User: An arginine ringed by the binder's aromatic and acidic side chains stands out at this site on a DUF6876 domain-containing protein.

The target is: MTQSPQPLTEADLAQFTGTSTYYQHSLRVQYTDGVRYLAERAGAYWLIDAIASWQIDPRVHRDPMLQQIQFWKLVVNDDRSALLVCERDEGDVAVSQEIPFTDFPLKQVRLYFQNGVALLPSEY

The starting minibinder is: MKFHIELKKPQRQQLAYAAVKVLAYVAYWEKEGELDPEFLKEIREEAEELASHLSPEELAEGAELFLRDIEANQ

Here is the predicted structure of the unmutated complex.
């Protein structure tokens, strides 16, 4: 396995400014090159699963703004608990998911979800 | 299937939550009739496959998390 000896950083994610491949995931969602890199480096395929599982929740499915684009954010607290938040727009929280414990290596990450695809903000 | 089942215990808890949520809302939509039945069949089968790799204890924990989110988001 070829793995960077250095910790994952926000700058590593910012390098992805578009995608050459749309990877097929379960639950009828896809993800980009940047999201794949994130999932592999952070052990975070569960995060894609979480976002996918929300797509059939009526609070998400029936929200017209969330059908145009969703702004997902994972925030990790000092005690290793986390909150996964879906916003319709900056500061307008639609749903949230408490995560009692995670070893996710960044304090925060943002993902967009649009047209069945999870992508990094830098890829938008 | 693209589930990464060999994950550490914390990740397995989130997979259990996801599986329980999908199965619950598939049942909901089957009654509502709003979503395509073939789509619902597909995602039900995938969620059942995911659940088959998780223990009953893990699934019970996922169900508990799901119930808490339902209460918190009302």
């Amino acid at each position: 396995m070829t793995q960077s000896p250095q910790p994952l950083t926000e700058a590593d994610l910012a390098q992805f400014t578009g995608t050459s491949t749309y990877y097929q995931h379960s639950l009828r969602v896809q993800y980009t090159d940047g999201v794949r890199y994130l999932a592999e480096r952070a052990g975070a395929y569960w995060l894609i699963d979480a976002i996918a599982s929300w797509q059939i929740d009526p609070r998400v499915h029936r929200d017209p703004m969330l059908q145009q684009i969703q702004f997902w954010k994972l925030v990790v607290n000092d005690d290793r608990s986390a909150l996964l938040v879906c916003e319709r727009d900056e500061g307008d929280v639609a749903v949230s998911q408490e995560i009692p414990f995670t070893d996710f290596p960044l304090k925060q990450v943002r993902l967009y979800f649009q047209n069945g695809v999870a992508l990094l903000p830098s890829e938008y | 299937m693209k589930f990464h089942i060999e994950l550490k215990k914390p990740q397995r808890q989130q997979l259990a939550y996801a599986a329980v949520k999908v199965l619950a809302y598939v049942a909901y939509w089957e009654k509502e009739g709003e979503l395509d039945p073939e789509f619902l069949k597909e995602i039900r089968e995938e969620a059942e496959e995911l659940a088959s790799h998780l223990s009953p204890e893990e699934l019970a924990e996922g169900a508990e998390l799901f119930l808490r989110d339902i209460e918190a988001n009302q």

How do they meet?

Model: That residue is target Arg62, at one edge of the site. Binder helix 2 runs from target Trp46 toward it, with helices 1, 3 and 4 adding flanking contacts. All structures and outcomes here are predictions, with no affinity measurements behind them.

User: What does Phe3→Tyr do in binder helix 1?

Model: It scores about level with the start. Phenylalanine rests against target Ser26, while tyrosine hydrogen-bonds to Ser26 and Asp49. Binder Lys8 loses its salt bridge to target Asp103.

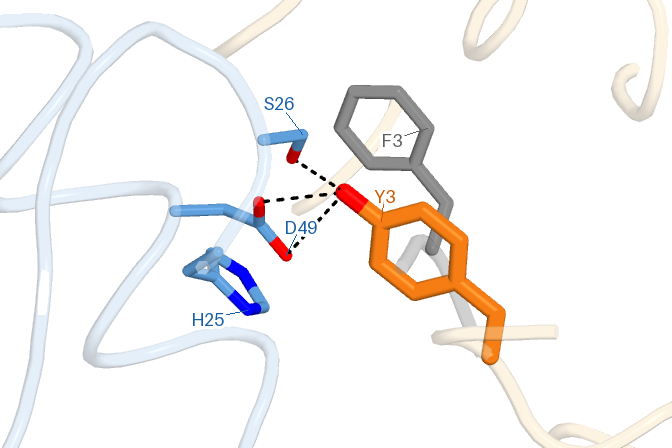
Phe3→Tyr, with the old side chain gray, the new one orange, and target His25, Ser26 and Asp49 blue. These views use one predicted model apiece and draw its polar contacts as dashes; the text follows the consensus of the predictions, so the two can differ.

User: And His4→Lys next door?

Model: Predicted binding is about the same. Histidine lies against target Tyr45, whereas lysine finds no steady partner, and the Lys8 bridge goes again. Both contacts seem dispensable.

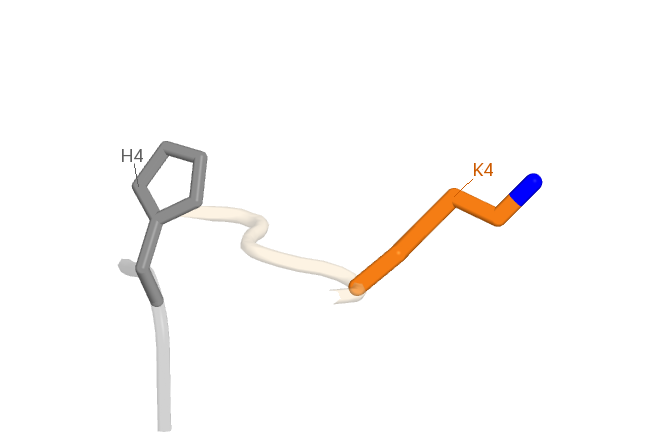
His4→Lys, with the old binder overlaid on the new pose and no target residue close enough to draw.

User: What about Phe3→Trp?

Model: This also ties with the start. The larger ring reaches beyond target Ser26 to Leu27 and Asp49, while the Lys8 bridge drops out. Covering more surface brings no net gain.

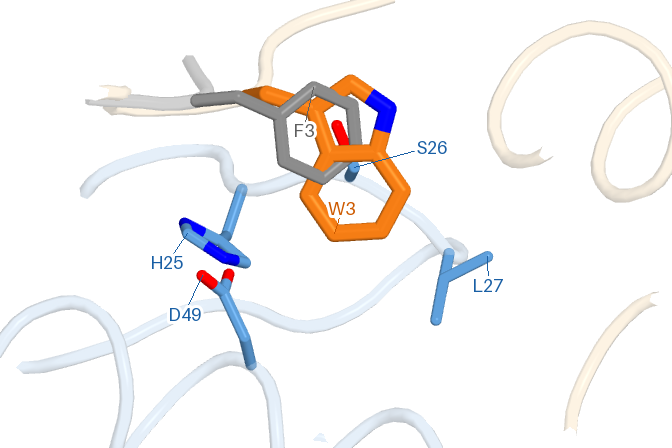
Phe3→Trp beside target Ser26, Leu27 and Asp49.

User: How does Glu46→Gln fare in helix 3?

Model: Predicted binding holds steady. Like glutamate, glutamine fits against target Ser26 and Leu27 and hydrogen-bonds to the Leu27 backbone, so the charge appears unnecessary.

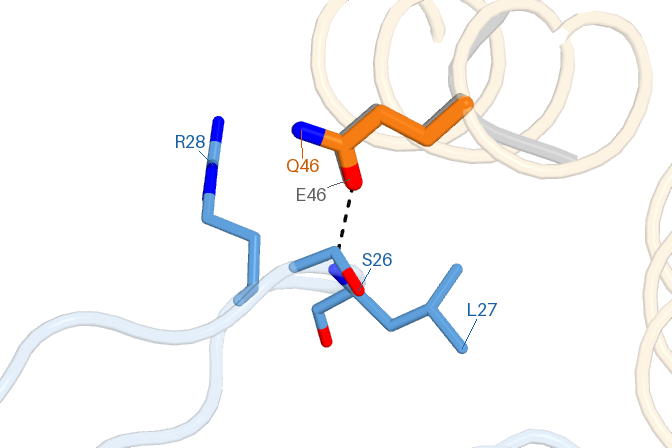
Glu46→Gln with target Ser26, Leu27 and Arg28.

User: And Tyr28→Trp + Leu35→Asn, in helix 2 and the following loop?

Model: Predicted binding is weaker. Tryptophan stays against target Pro58 but lacks tyrosine's hydrogen bond to Arg62, and asparagine gives up leucine's contact with target His61. Binder Glu32 also loses its salt bridge to Arg62. Either substitution could be responsible.

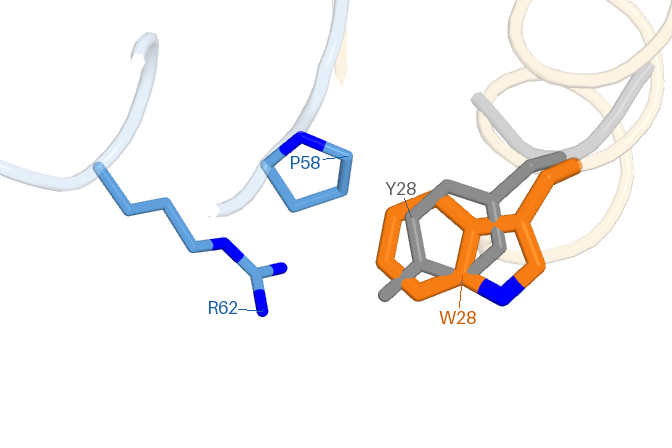
Tyr28→Trp near target Pro58 and Arg62.

User: What happens with Glu46→His?

Model: It scores far below the start. Histidine still touches target Ser26 but loses both the packing and the backbone hydrogen bond at Leu27. Binder Lys21 also parts from target Asp57 and Arg59. Since glutamine is tolerated, the likely problem is a ring that cannot place its polar atoms as the flexible side chains do.

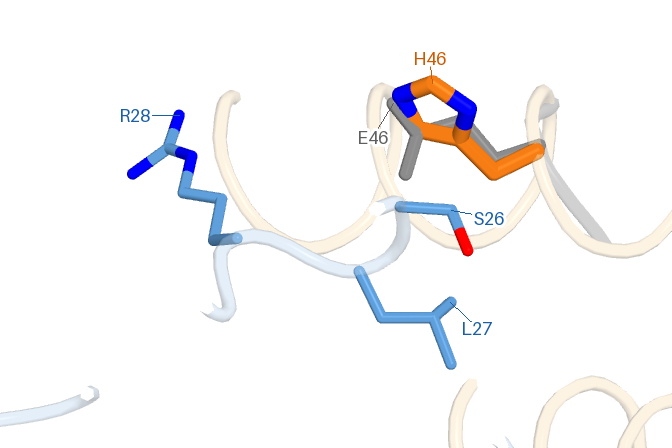
Glu46→His beside target Ser26, Leu27 and Arg28.

User: How about Trp29→Tyr + Phe39→Tyr, in helices 2 and 3?

Model: The pair weakens predicted binding. Tyr29 touches target Ile56 and His61, but lacks tryptophan's hydrogen bond to the Ile56 backbone and its reach to Pro58 and Arg62. Tyr39 keeps target Arg28 and loses Ile56, and the Glu32 bridge disappears. This variant alone cannot separate the two effects.

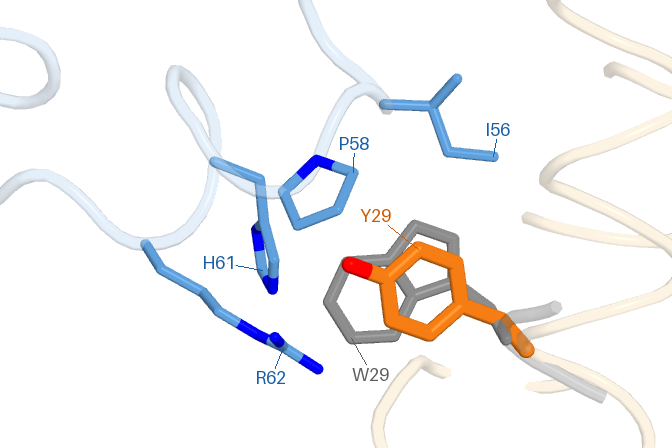
Trp29→Tyr among target Ile56, Pro58, His61 and Arg62.

User: What if Phe3→Tyr + His4→Lys are combined?

Model: Together they score much like the start. The single changes repeat themselves: tyrosine hydrogen-bonds to target Ser26 and Asp49, while the Tyr45 contact and the binder's Lys8 bridge are lost.

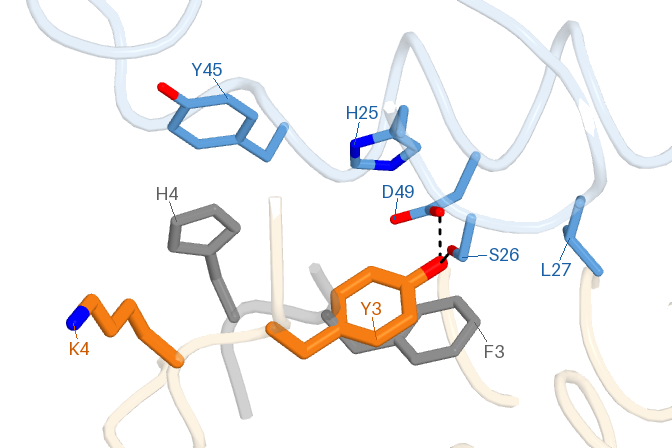
Phe3→Tyr + His4→Lys with target Ser26, Tyr45 and Asp49.

User: And Phe3→Tyr + Phe39→Tyr?

Model: There is no clear change in predicted binding. Tyr3 leaves target Ser26 and only grazes Asp49. Tyr39 keeps target Arg28, but it and binder Ile43 lose Ile56. Tolerance of Tyr39 here hints that the earlier drop involves Tyr29, alone or in combination.

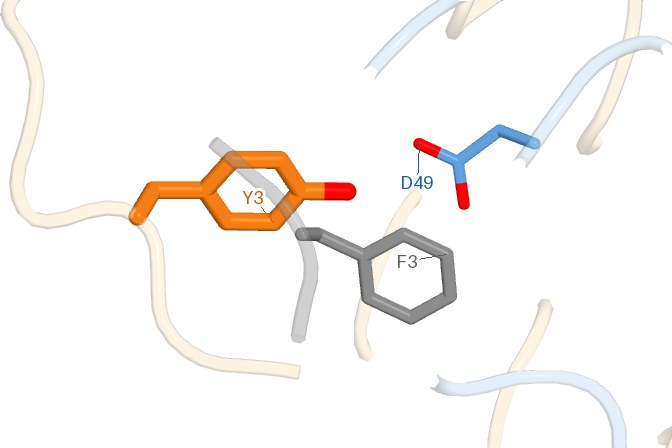
Phe3→Tyr near target Asp49, with the old binder overlaid on the new pose.

User: What does Tyr17→Val do in helix 2?

Model: Predicted binding is stronger, and this variant becomes the running best. Tyrosine leans on target Gln97; valine hardly reaches it, and binder Asp69 now packs there. The Lys8 bridge goes, and binder Lys21 loses both its salt bridge to target Asp57 and its closeness to the like-charged Arg59. A smaller side chain may let its neighbours settle more comfortably.

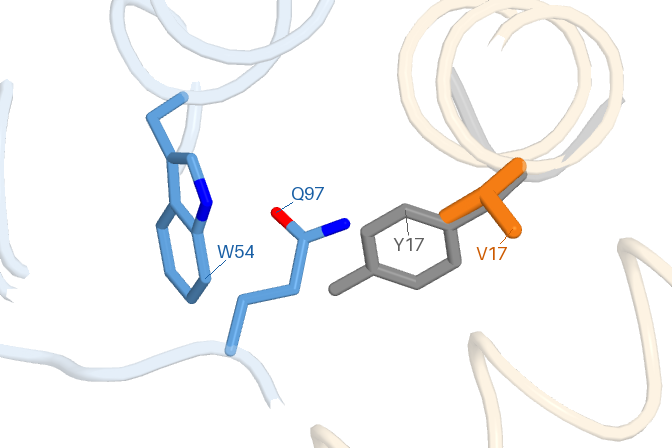
Tyr17→Val beside target Trp54 and Gln97.

User: With Val17 carried forward, how does Trp29→Leu fare?

Model: It scores about even with the running best. Leucine touches only target Ile56, giving up tryptophan's backbone hydrogen bond and wider packing, and the Glu32 bridge is lost. A new hydrogen bond from binder Tyr25 to target Arg59 may compensate.

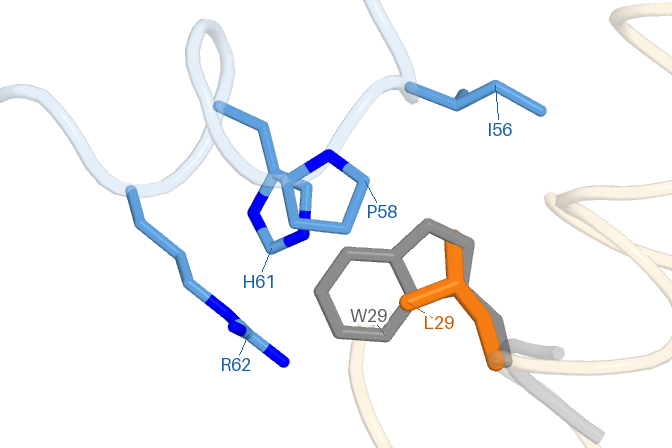
Trp29→Leu with target Ile56, Pro58, His61 and Arg62.

User: And Trp29→Met?

Model: Predicted binding is again similar, so Trp29 stays. Methionine lies against target Ile56 and Pro58, with the same exchange of hydrogen bonds and loss of the Glu32 bridge. An aliphatic side chain seems adequate here.

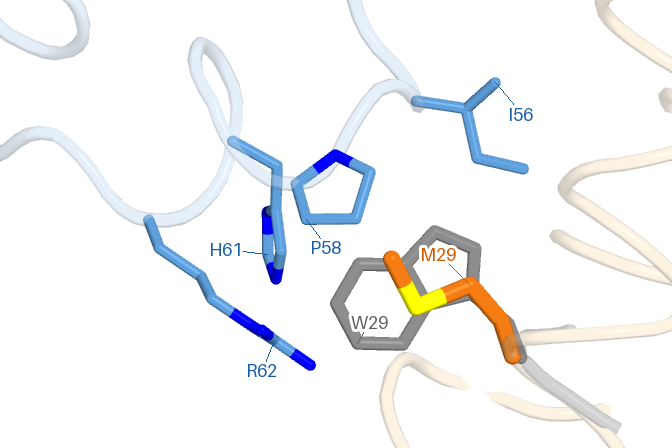
Trp29→Met near target Ile56, Pro58, His61 and Arg62.

User: What about Val17→Met + Lys21→Ile, both in helix 2?

Model: This variant falls far below the running best. Yet methionine packs more fully against target Gln97, and isoleucine adds Trp54 to lysine's contact with Ser53, so the contacts do not explain the drop. Renewed bulk at 17 or a branched, nonpolar residue at 21 could be at fault.

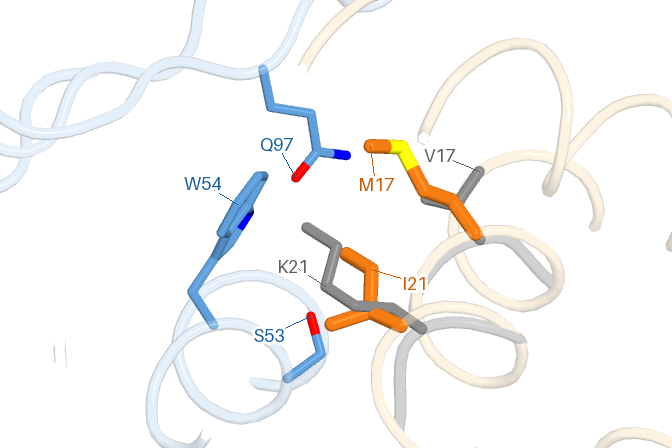
Val17→Met + Lys21→Ile beside target Ser53, Trp54 and Gln97.

User: How does Lys21→Arg + Ile70→Gln do, in helices 2 and 4?

Model: It scores above the running best and replaces it. Where lysine only rests on target Ser53, arginine hydrogen-bonds to Ser53 and Gln97 and lies against Trp54, as suits its flat, donor-rich tip. Gln70 hydrogen-bonds to target Arg59, whereas isoleucine has no steady partner. Either or both may supply the gain.

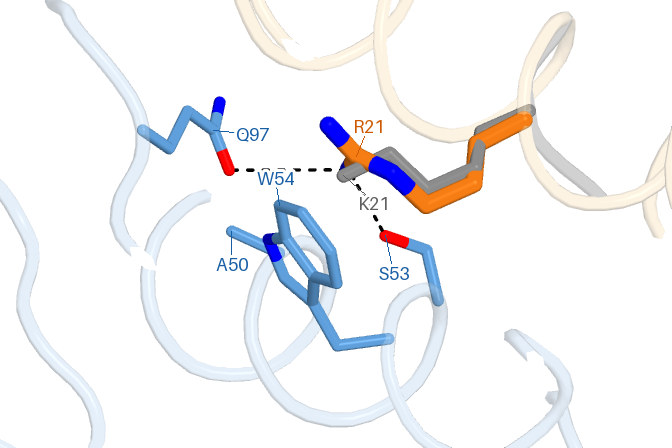
Lys21→Arg among target Ala50, Ser53, Trp54 and Gln97.

User: On that background, what does Ala27→Glu do in helix 2?

Model: Predicted binding is essentially unchanged. Neither residue makes lasting contact with the target. Elsewhere, binder Ala18 meets target Asp49, and binder His4 leaves Tyr45.

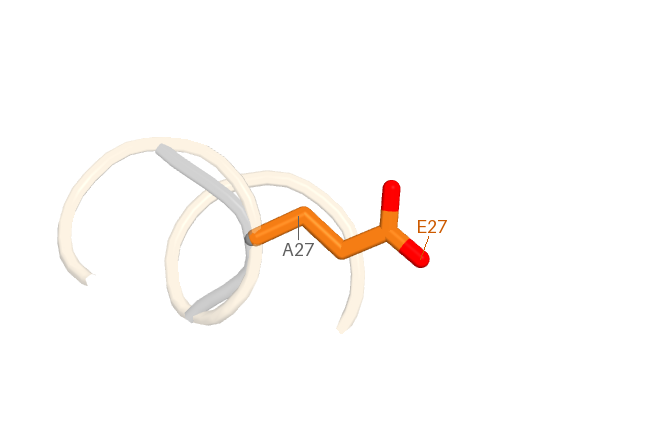
Ala27→Glu, with no target residue close enough to draw.

User: And Tyr28→Ala + Asp69→Asn, in helices 2 and 4?

Model: The pair scores level with the running best and is not kept. Alanine gives up target Pro58 and Arg62, while asparagine preserves aspartate's packing against target Gln97 and hydrogen bond to the Glu98 backbone. Binder Gln70 gains a hydrogen bond to target Asp57. Tyr28 looks dispensable, at least in this pairing.

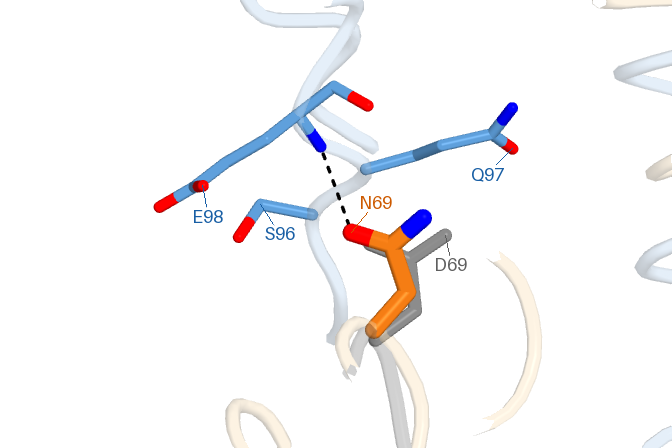
Asp69→Asn beside target Ser96, Gln97 and Glu98.

User: Which design is best overall?

Model: The one carrying Tyr17→Val + Lys21→Arg + Ile70→Gln, whose predicted binding is far stronger than the start's, with a confidently modelled interface.

Its sequence is: MKFHIELKKPQRQQLAVAAVRVLAYVAYWEKEGELDPEFLKEIREEAEELASHLSPEELAEGAELFLRDQEANQ

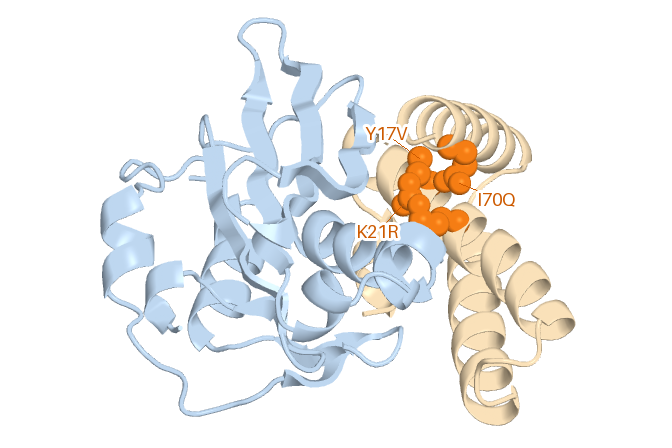
The final complex, with the target pale blue, the binder pale orange, and the side chains of Val17, Arg21 and Gln70 as orange spheres.

User: What does this target want from a binder?

Model: The predictions favor an interface carried by binder helix 2. Gln11, Gln14 and Leu15 cover target Trp46, Val22 meets Leu27 and Ser53, and Tyr25 lies along Ile56 to Pro58. At the far end, binder Glu32 and Glu34 pair with Arg62. None of these binder positions is varied, so their roles rest on the modelled contacts alone.

The variants favor a small side chain such as valine at binder position 17, and hydrogen-bonding arginine at 21 together with glutamine at 70. Position 46 prefers glutamate or glutamine, which can bond to the target's Leu27 backbone. Position 29 accepts tryptophan, leucine or methionine near target Ile56, while positions 3, 4 and 27 tolerate the changes tried.

Above all, the predictions argue against histidine at 46 and the pairing of Met17 with Ile21. They also disfavor Trp28 with Asn35, and Tyr29 with Tyr39. Extra packing alone is a poor guide here, and well-placed polar groups with room to fit appear to matter more.